Scientist: What surface does the binder cover on this thioredoxin family protein from Zunongwangia?

Colleague: It wraps around the target's N-terminal segment. Two binder helices reach the neighbouring helices and loops, while a short binder strand pairs with an exposed target strand. All the structures and binding outcomes here are computed, not measured.

Scientist: The target sequence is: MSKFGELVGSNVPVLIDFYTEWNEASVKMHPILRDVASAIGDKAKVIKIDVDKNTQLAEALRVKGLPTLMIYKRGEMMWRKSGEQNAEAILSRLEEYA

The starting design, an 87-residue minibinder, is: SLSEDEAFNIVIRYFIQIQRVLESSEDEDAKEKIQSILSSMKRFVKENGGPDLLRLFLALLNLLLNGDEDDDDIEIYNDEEEEEEKQ

In silico complex, binder last:
Amino acid sequence: MSKFGELVGSNVPVLIDFYTEWNEASVKMHPILRDVASAIGDKAKVIKIDVDKNTQLAEALRVKGLPTLMIYKRGEMMWRKSGEQNAEAILSRLEEYA
Amino acid sequence: SLSEDEAFNIVIRYFIQIQRVLESSEDEDAKEKIQSILSSMKRFVKENGGPDLLRLFLALLNLLLNGDEDDDDIEIYNDEEEEEEKQ
């Protein structure tokens, strides 16, 4: 079973961080998203996908700039944004879709 | 006409339907159900998509074939992942 399919089909919003370990802006998001995951609790899932290990999927979803954030709920992409985001902006979006 | 984002959502939902049938694999009709959903998905991609929708279709087929083996590249941000891995 694909973990991606399980997660994006979730009834709660799922925030996806498309990242690489060699991109500094991407690496800077890790502690921010860890804080987001702690704050949002069970109202959303916060996950990360390594683009270098998932090249076909990342290309298919048109991930070009890093980091790229997407929010999915029930198979629908609710929101996407490239570049660094702060925790407050992300939490506000997750709360909106929860 | 469908926007590209709407078409992407529809293809992803077909993929999710297949995943759910695979999860309930006690059903002897599972193979036939999956083939039927794949046929509908393929038809939708053919009728509504260009190269990008086809690329998505192929990427999702790859996940269906190699999902658990394609694995561990999807990580949950919480260090205490046991509470959230199964959610």

With that as the current lead, what does N9F/L60M do?

Colleague: The binder's Asn9, in helix 1, rests against target Glu76 and hydrogen-bonds to the Met77 backbone. Leu60, in helix 3, touches target Phe4. This variant comes out far behind in the prediction, with no reliable binding arrangement. Phenylalanine cannot make asparagine's side-chain hydrogen bond, which may matter, though Met60 could share the blame.

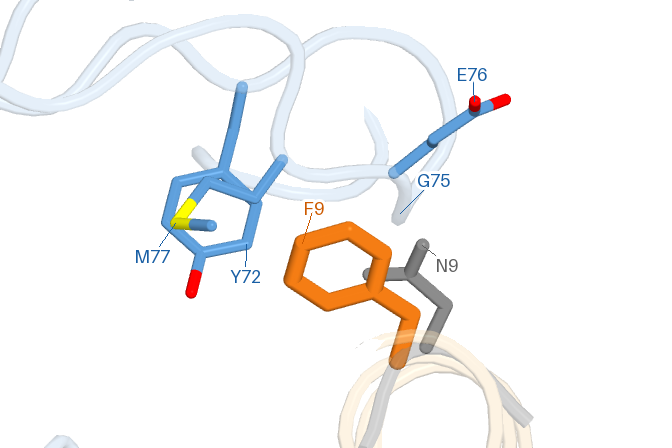
N9F laid onto the earlier design's pose near target Gly75, Glu76 and Met77, with the old side chain gray, the new one orange and target residues blue. Throughout, dashed lines are the polar contacts of just the one model drawn; the discussion ignores those that don't recur across predictions.

Scientist: And F15I/D73N?

Colleague: Phe15 of helix 1 lies over target Ser2 and Gly5. The binder's loop residue Asp73 touches target Lys53 and pairs its backbone with Asp50. The variant ranks much worse, and its placement is uncertain. Isoleucine may cover the flat surface at glycine poorly, while asparagine gives up a negative charge beside lysine.

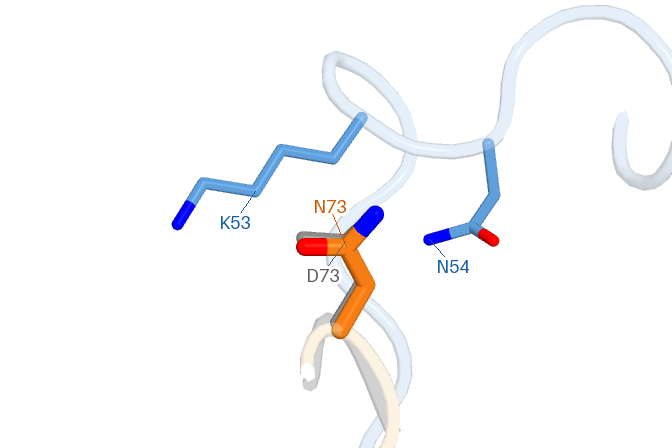
D73N beside target Lys53 and Asn54.

Scientist: What about F8W/L56P?

Colleague: Phe8 in helix 1 leans on target Arg62, and Leu56 in helix 3 on target Ala60. Predicted binding is far weaker. Both new residues touch Ala60 and Arg62, and Trp8 hydrogen-bonds to the Ala60 backbone, but helix 1 loses contacts with target Tyr72, Arg74 and Gly75. A larger ring or a helix-distorting proline could be shifting the binder.

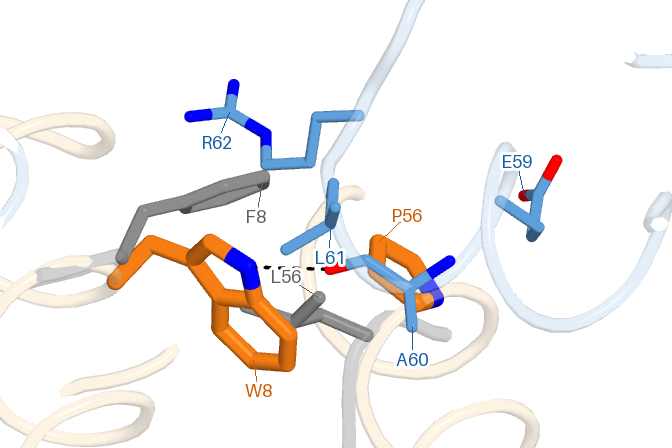
F8W/L56P near target Ala60 and Arg62, with the old binder laid onto the new pose.

Scientist: How does D5M/A59Q fare?

Colleague: Asp5 in helix 1 only grazes target Met77, while Ala59 in helix 3 meets target Gln56. The pair falls well behind in the prediction. Met5 now packs against Met77, and Gln59 reaches Gln56, Leu57 and Ala60, but the binder's Arg13 lets go of target Arg74 and Gly75. The added bulk may unsettle contacts elsewhere.

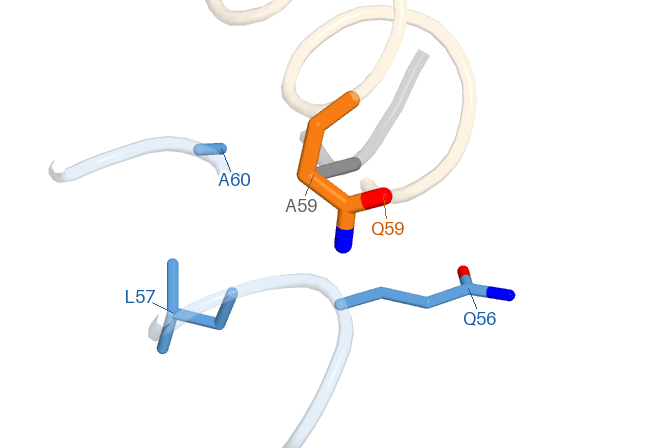
A59Q with target Gln56, Leu57 and Ala60.

Scientist: What happens with L58K/I76V?

Colleague: Leu58 in helix 3 hardly reaches target Gln56, and Ile76 in the binder's strand sits against target Ile47. The ranking is essentially unchanged, so the starting design stays. Lys58 remains peripheral, and valine keeps the Ile47 contact, probably because it is another branched, nonpolar residue suited to strands.

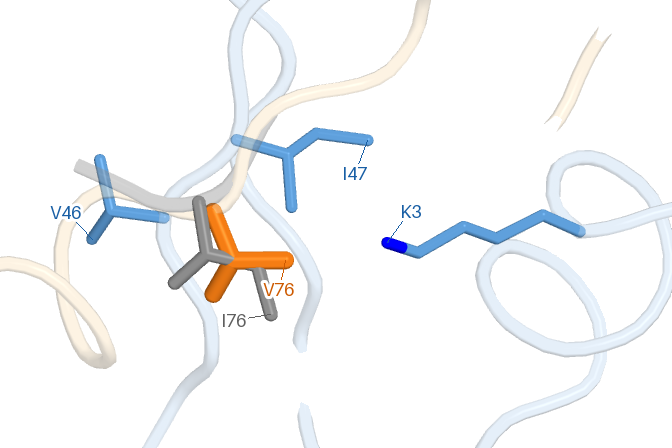
I76V near target Lys3, Val46 and Ile47.

Scientist: And D52S/N78Y?

Colleague: Asp52 in helix 3 forms a salt bridge with target Arg62. Asn78, just past the binder's strand, brushes target Ala37. This variant comes out about level and is not kept. Ser52 has no lasting contact, and Tyr78 only skims Arg34 and Ala37. That bridge looks dispensable, perhaps because the binder's Glu4 also pairs with Arg62.

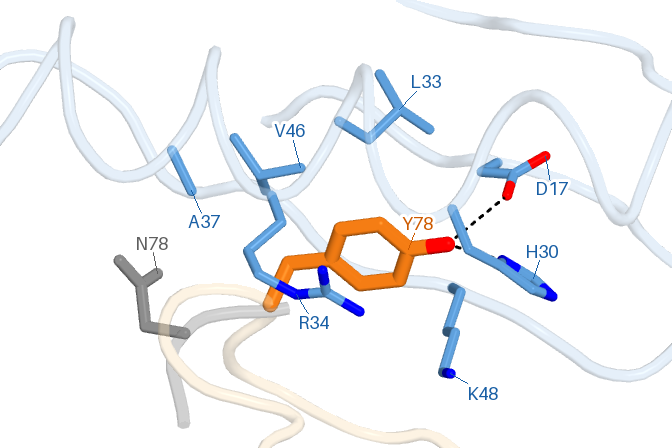
N78Y near target Arg34, Ala37 and Val46.

Scientist: What does I16N/E75K do?

Colleague: Ile16 in helix 1 covers target Val8 and Gly9. Glu75 in the binder's strand binds target Lys48 through both backbone hydrogen bonds and a salt bridge. The variant is predicted to bind much more weakly, without a dependable pose. Asparagine puts a polar group on a nonpolar patch, and lysine faces a like charge; either could be costly.

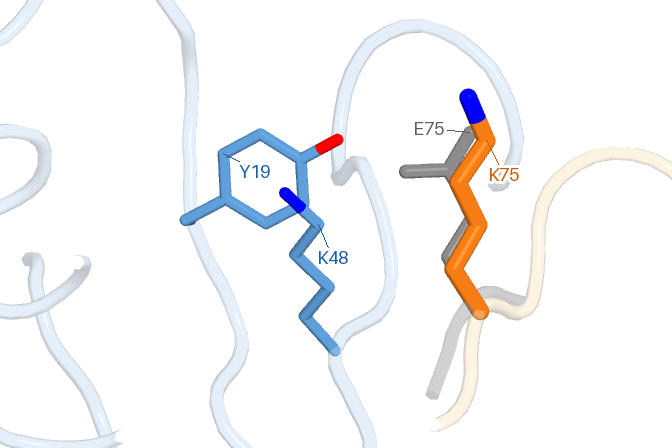
E75K beside target Tyr19 and Lys48.

Scientist: How about N9D/F15Y?

Colleague: These are the helix 1 residues facing target Glu76 and Met77, and Ser2 and Gly5, respectively. The ranking is far worse, and no convincing complex emerges. Aspartate cannot donate a hydrogen bond and brings negative charge near Glu76, while tyrosine's hydroxyl may not fit against the N-terminal segment.

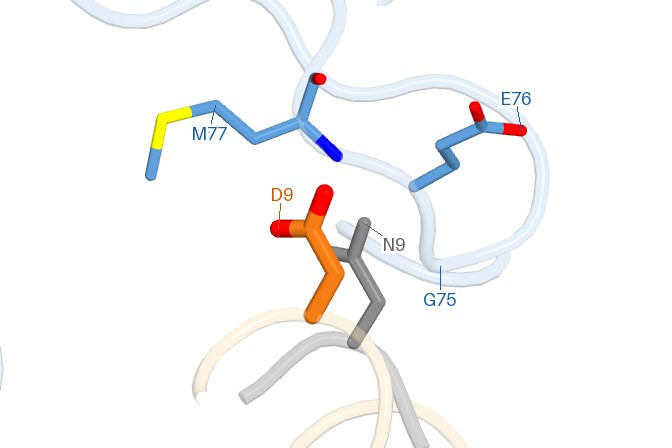
N9D near target Gly75, Glu76 and Met77.

Scientist: And N9Q/L63I?

Colleague: Asn9 holds the target's Met77 backbone, and Leu63 in helix 3 touches target Phe4 and Leu57. The prediction puts this variant a long way behind, with its position unresolved. Glutamine keeps the amide but lengthens its reach, so exact geometry may matter, although isoleucine's different branching could also hurt.

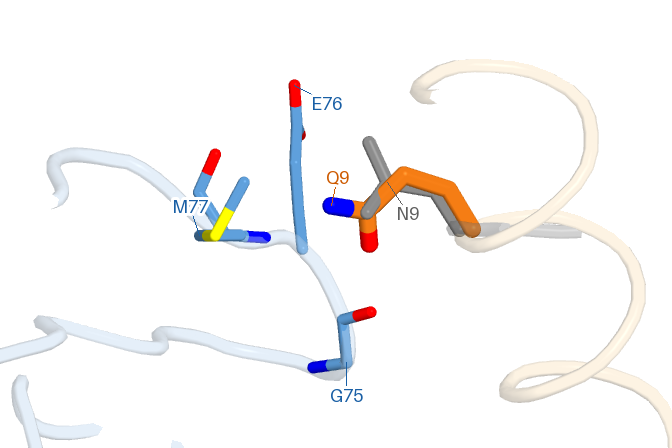
N9Q near target Gly75, Glu76 and Met77.

Scientist: What about A59V/Y77L?

Colleague: Ala59 touches target Gln56. Tyr77, at the end of the binder's strand, hydrogen-bonds to target Asp17 and His30, contacts Leu33, Arg34 and Val46 through Lys48, and pairs with the Val46 backbone. The variant comes out ahead in the prediction and becomes the current lead. Val59 spreads onto Leu57 and Ala60. Leu77 gives up tyrosine's side-chain hydrogen bonds but keeps Leu33, Val46, Lys48 and the backbone pairing, and binder Asn78 settles against Ala37 and Val46. Compact nonpolar groups may fit better, though I cannot divide the credit.

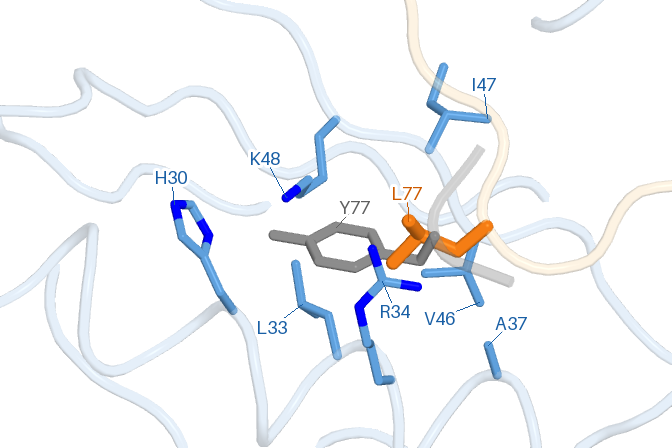
Y77L among target His30, Leu33, Arg34, Val46 and Lys48.

Scientist: From that lead, what does D52N/I74E do?

Colleague: Asp52 bridges to target Arg62, and Ile74 in the strand nestles among target Lys3, Phe4, Ile47 and Ile49. Predicted binding hardly changes, and the lead stands. Asn52 only grazes Arg62. Glu74 keeps Lys3 and hydrogen-bonds to the Phe4 backbone, which may offset its lost nonpolar packing.

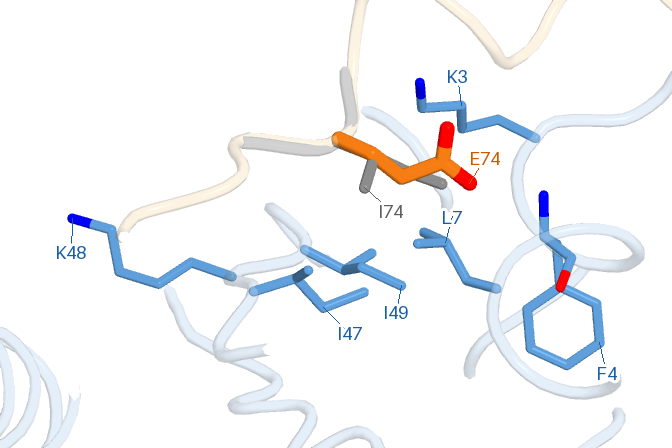
I74E near target Lys3, Phe4, Ile47 and Ile49.

Scientist: And Q19N/D70K?

Colleague: Gln19 in helix 1 touches target Met1 and Ser2 and hydrogen-bonds to the Ser2 backbone. Asp70, in the binder's loop, bonds to Ser2 and the Lys3 backbone. The variant ranks about the same and is set aside. Asn19 preserves glutamine's contacts, and binder Phe15 gains target Phe4, but Lys70 finds no steady partner. A gain and a loss might cancel.

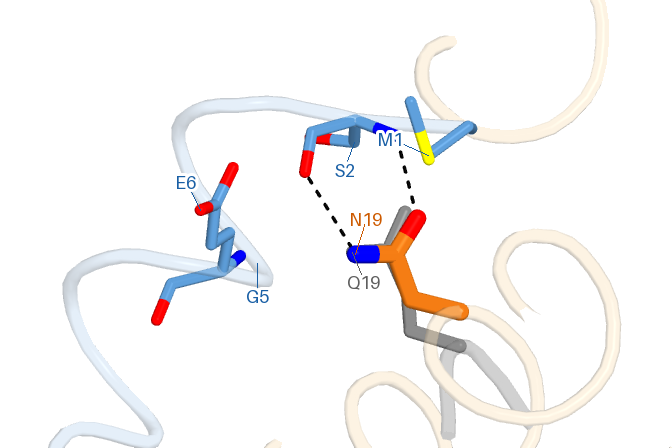
Q19N beside target Met1, Ser2, Gly5 and Glu6.

Scientist: What if the pair is Q19N/D73G?

Colleague: Gln19 still faces target Met1 and Ser2, and in this lead Asp73 just rests against target Lys53. This variant is predicted to bind more tightly and takes over as the current lead. Asn19 again keeps its contacts, and Phe15 again reaches Phe4. Gly73 pairs with the target's Asp50 backbone, while binder Asp72 bridges to Lys53. Glycine's flexibility may help the loop settle, or keeping Asp70 may reveal a benefit of Asn19.

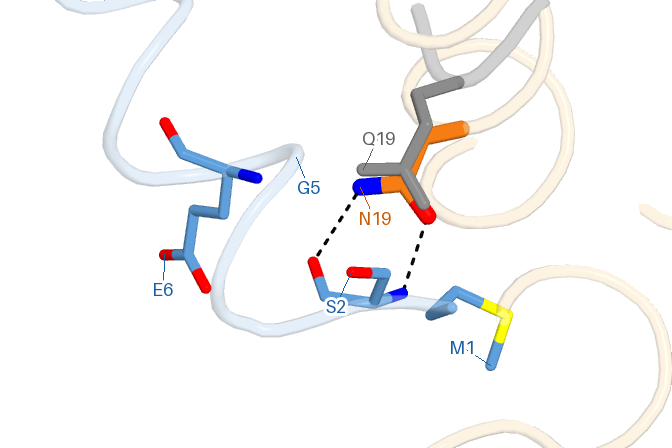
Q19N with target Met1, Ser2, Gly5 and Glu6.

Scientist: How does F15W/R55N compare?

Colleague: Phe15 now covers target Ser2, Phe4 and Gly5, and Arg55 in helix 3 lies against target Ala60. The variant ranks far worse. Trp15 touches the same three residues, but binder Asn19 loses Ser2, and Asn55 scarcely reaches Ala60. The larger ring may crowd the N-terminal segment, or losing arginine's reach may matter.

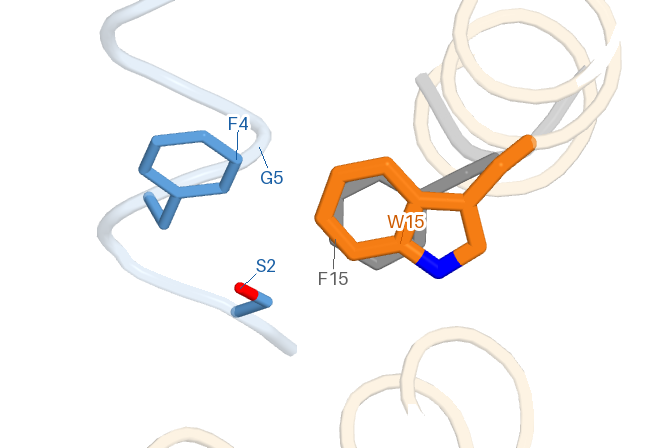
F15W over target Ser2, Phe4 and Gly5.

Scientist: And E23K/E75I?

Colleague: Glu23 in helix 1 touches target Met1 and sits near the like charge of Glu6. Glu75 has its backbone pairing and salt bridge with target Lys48. The prediction puts this variant ahead, making it the current lead. Lys23 forms a salt bridge with Glu6, plausibly turning repulsion into attraction. Ile75 loses its bridge but keeps the pairing and packs along Lys48, and isoleucine suits strands. Either replacement could supply the gain.

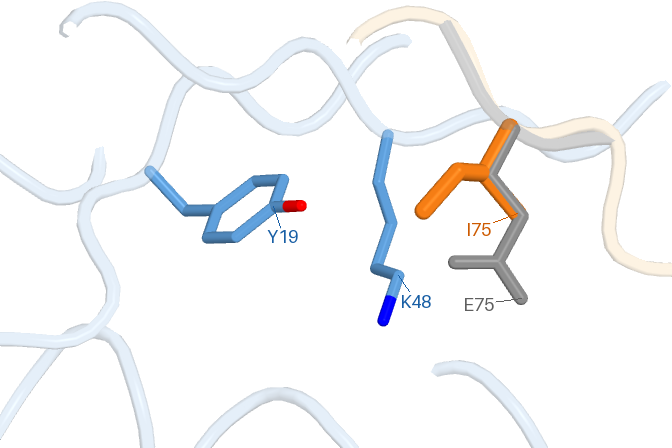
E75I beside target Tyr19 and Lys48.

Scientist: What about F8M/L63Y?

Colleague: Phe8 leans on target Arg62, while Leu63 now only brushes target Met1, Ser2 and Leu57. Binding is predicted to be much weaker. Met8 retains Arg62, and Tyr63 packs against Ser2 and Phe4, but the binder's Arg13, Asp52 and Val59 each lose a contact. Arg62 may prefer a flat ring, or tyrosine may displace helix 3.

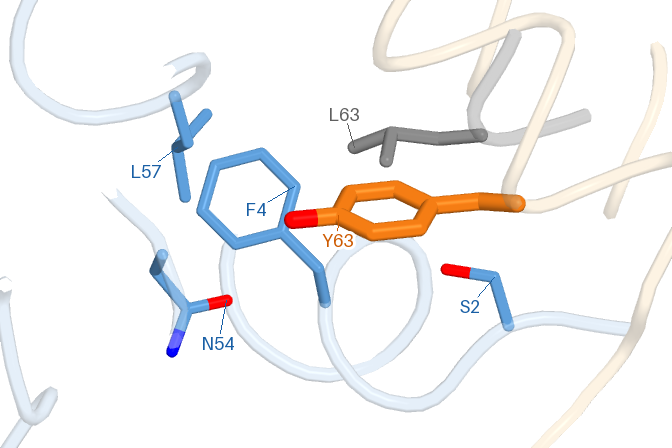
L63Y near target Ser2, Phe4, Asn54 and Leu57.

Scientist: And F8Y/G73E?

Colleague: Phe8 has that same Arg62 contact, and Gly73 pairs with the target's Asp50 backbone. This one lands far behind in the prediction. Tyr8 keeps Arg62 and adds a hydrogen bond to the Ala60 backbone, so a ring alone does not protect the variant. Glu73 touches Lys53 but loses the pairing. The loop may need glycine's freedom, or the hydroxyl may shift helix 1.

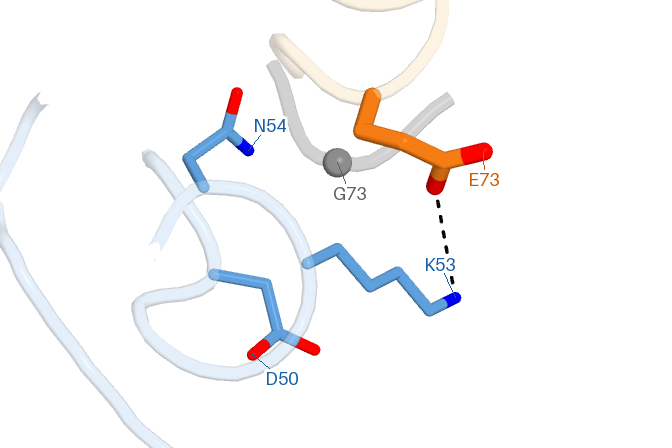
G73E near target Asp50, Lys53 and Asn54.

Scientist: What does R20E/E69D do?

Colleague: Arg20 in helix 1 hydrogen-bonds to the target's Gly9 backbone. Glu69, in the binder's loop, touches target Asn54 and Gln56 and bonds to the backbone of Thr55, Gln56 and Leu57. The variant ranks worse. Neither new residue holds a steady contact. Glutamate cannot donate arginine's hydrogen bond, and aspartate is probably too short to reach the start of that target helix.

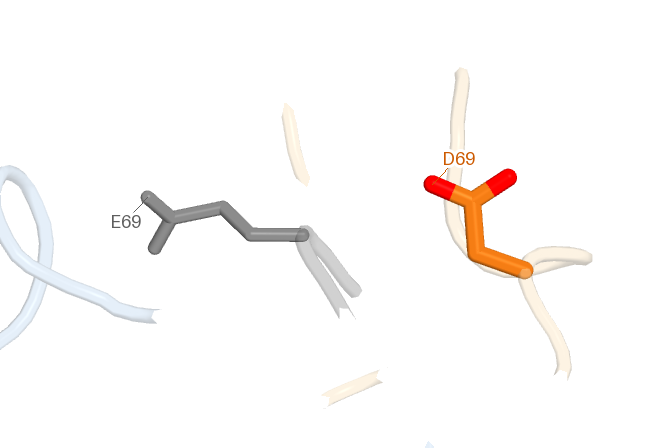
E69D, with the old binder laid onto the new pose and no target residue close enough to be drawn.

Scientist: Which design is best overall?

Colleague: The one carrying Q19N/E23K/A59V/D73G/E75I/Y77L. It ranks far better than the start, with a confidently predicted interface.

Its sequence is: SLSEDEAFNIVIRYFIQINRVLKSSEDEDAKEKIQSILSSMKRFVKENGGPDLLRLFLVLLNLLLNGDEDDDGIIILNDEEEEEEKQ

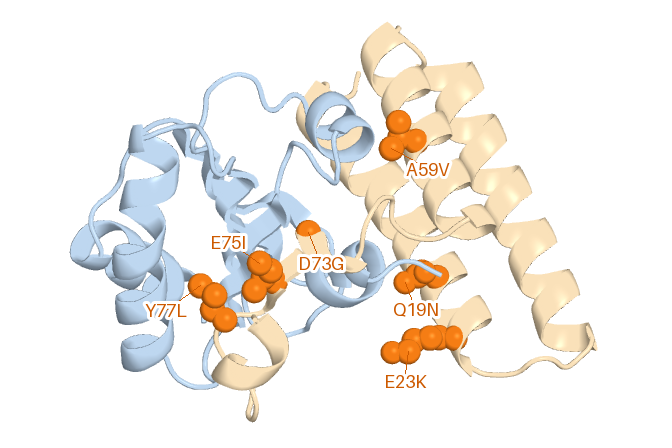
The whole final complex, with the target pale blue, the binder pale orange and side chains that differ from the start as orange spheres.

Scientist: So what does this target want from a binder?

Colleague: In helix 1, the predictions favor Phe8 against target Arg62, Asn9 at the Met77 backbone, Phe15 over Ser2 to Gly5, and nonpolar Ile12 and Ile16 on the adjoining surface. They also favor a hydrogen-bond donor at binder position 19 for Ser2, arginine at 20 for Gly9, and positive charge at 23 opposite Glu6. Helix 3 does well with compact valine at 59.

In the binder's loop, they favor Glu69 reaching the target backbone and glycine at 73. Along the strand, they favor backbone pairing with target Val46, Lys48 and Asp50, supported by aliphatic side chains at binder positions 75 to 77. The salt bridges from positions 52 and 75 appear expendable.

They argue against replacing Phe8, Asn9 or Phe15, putting proline in helix 3, or placing like charges face to face. Since the replacements all come in pairs, each single-position preference remains an inference.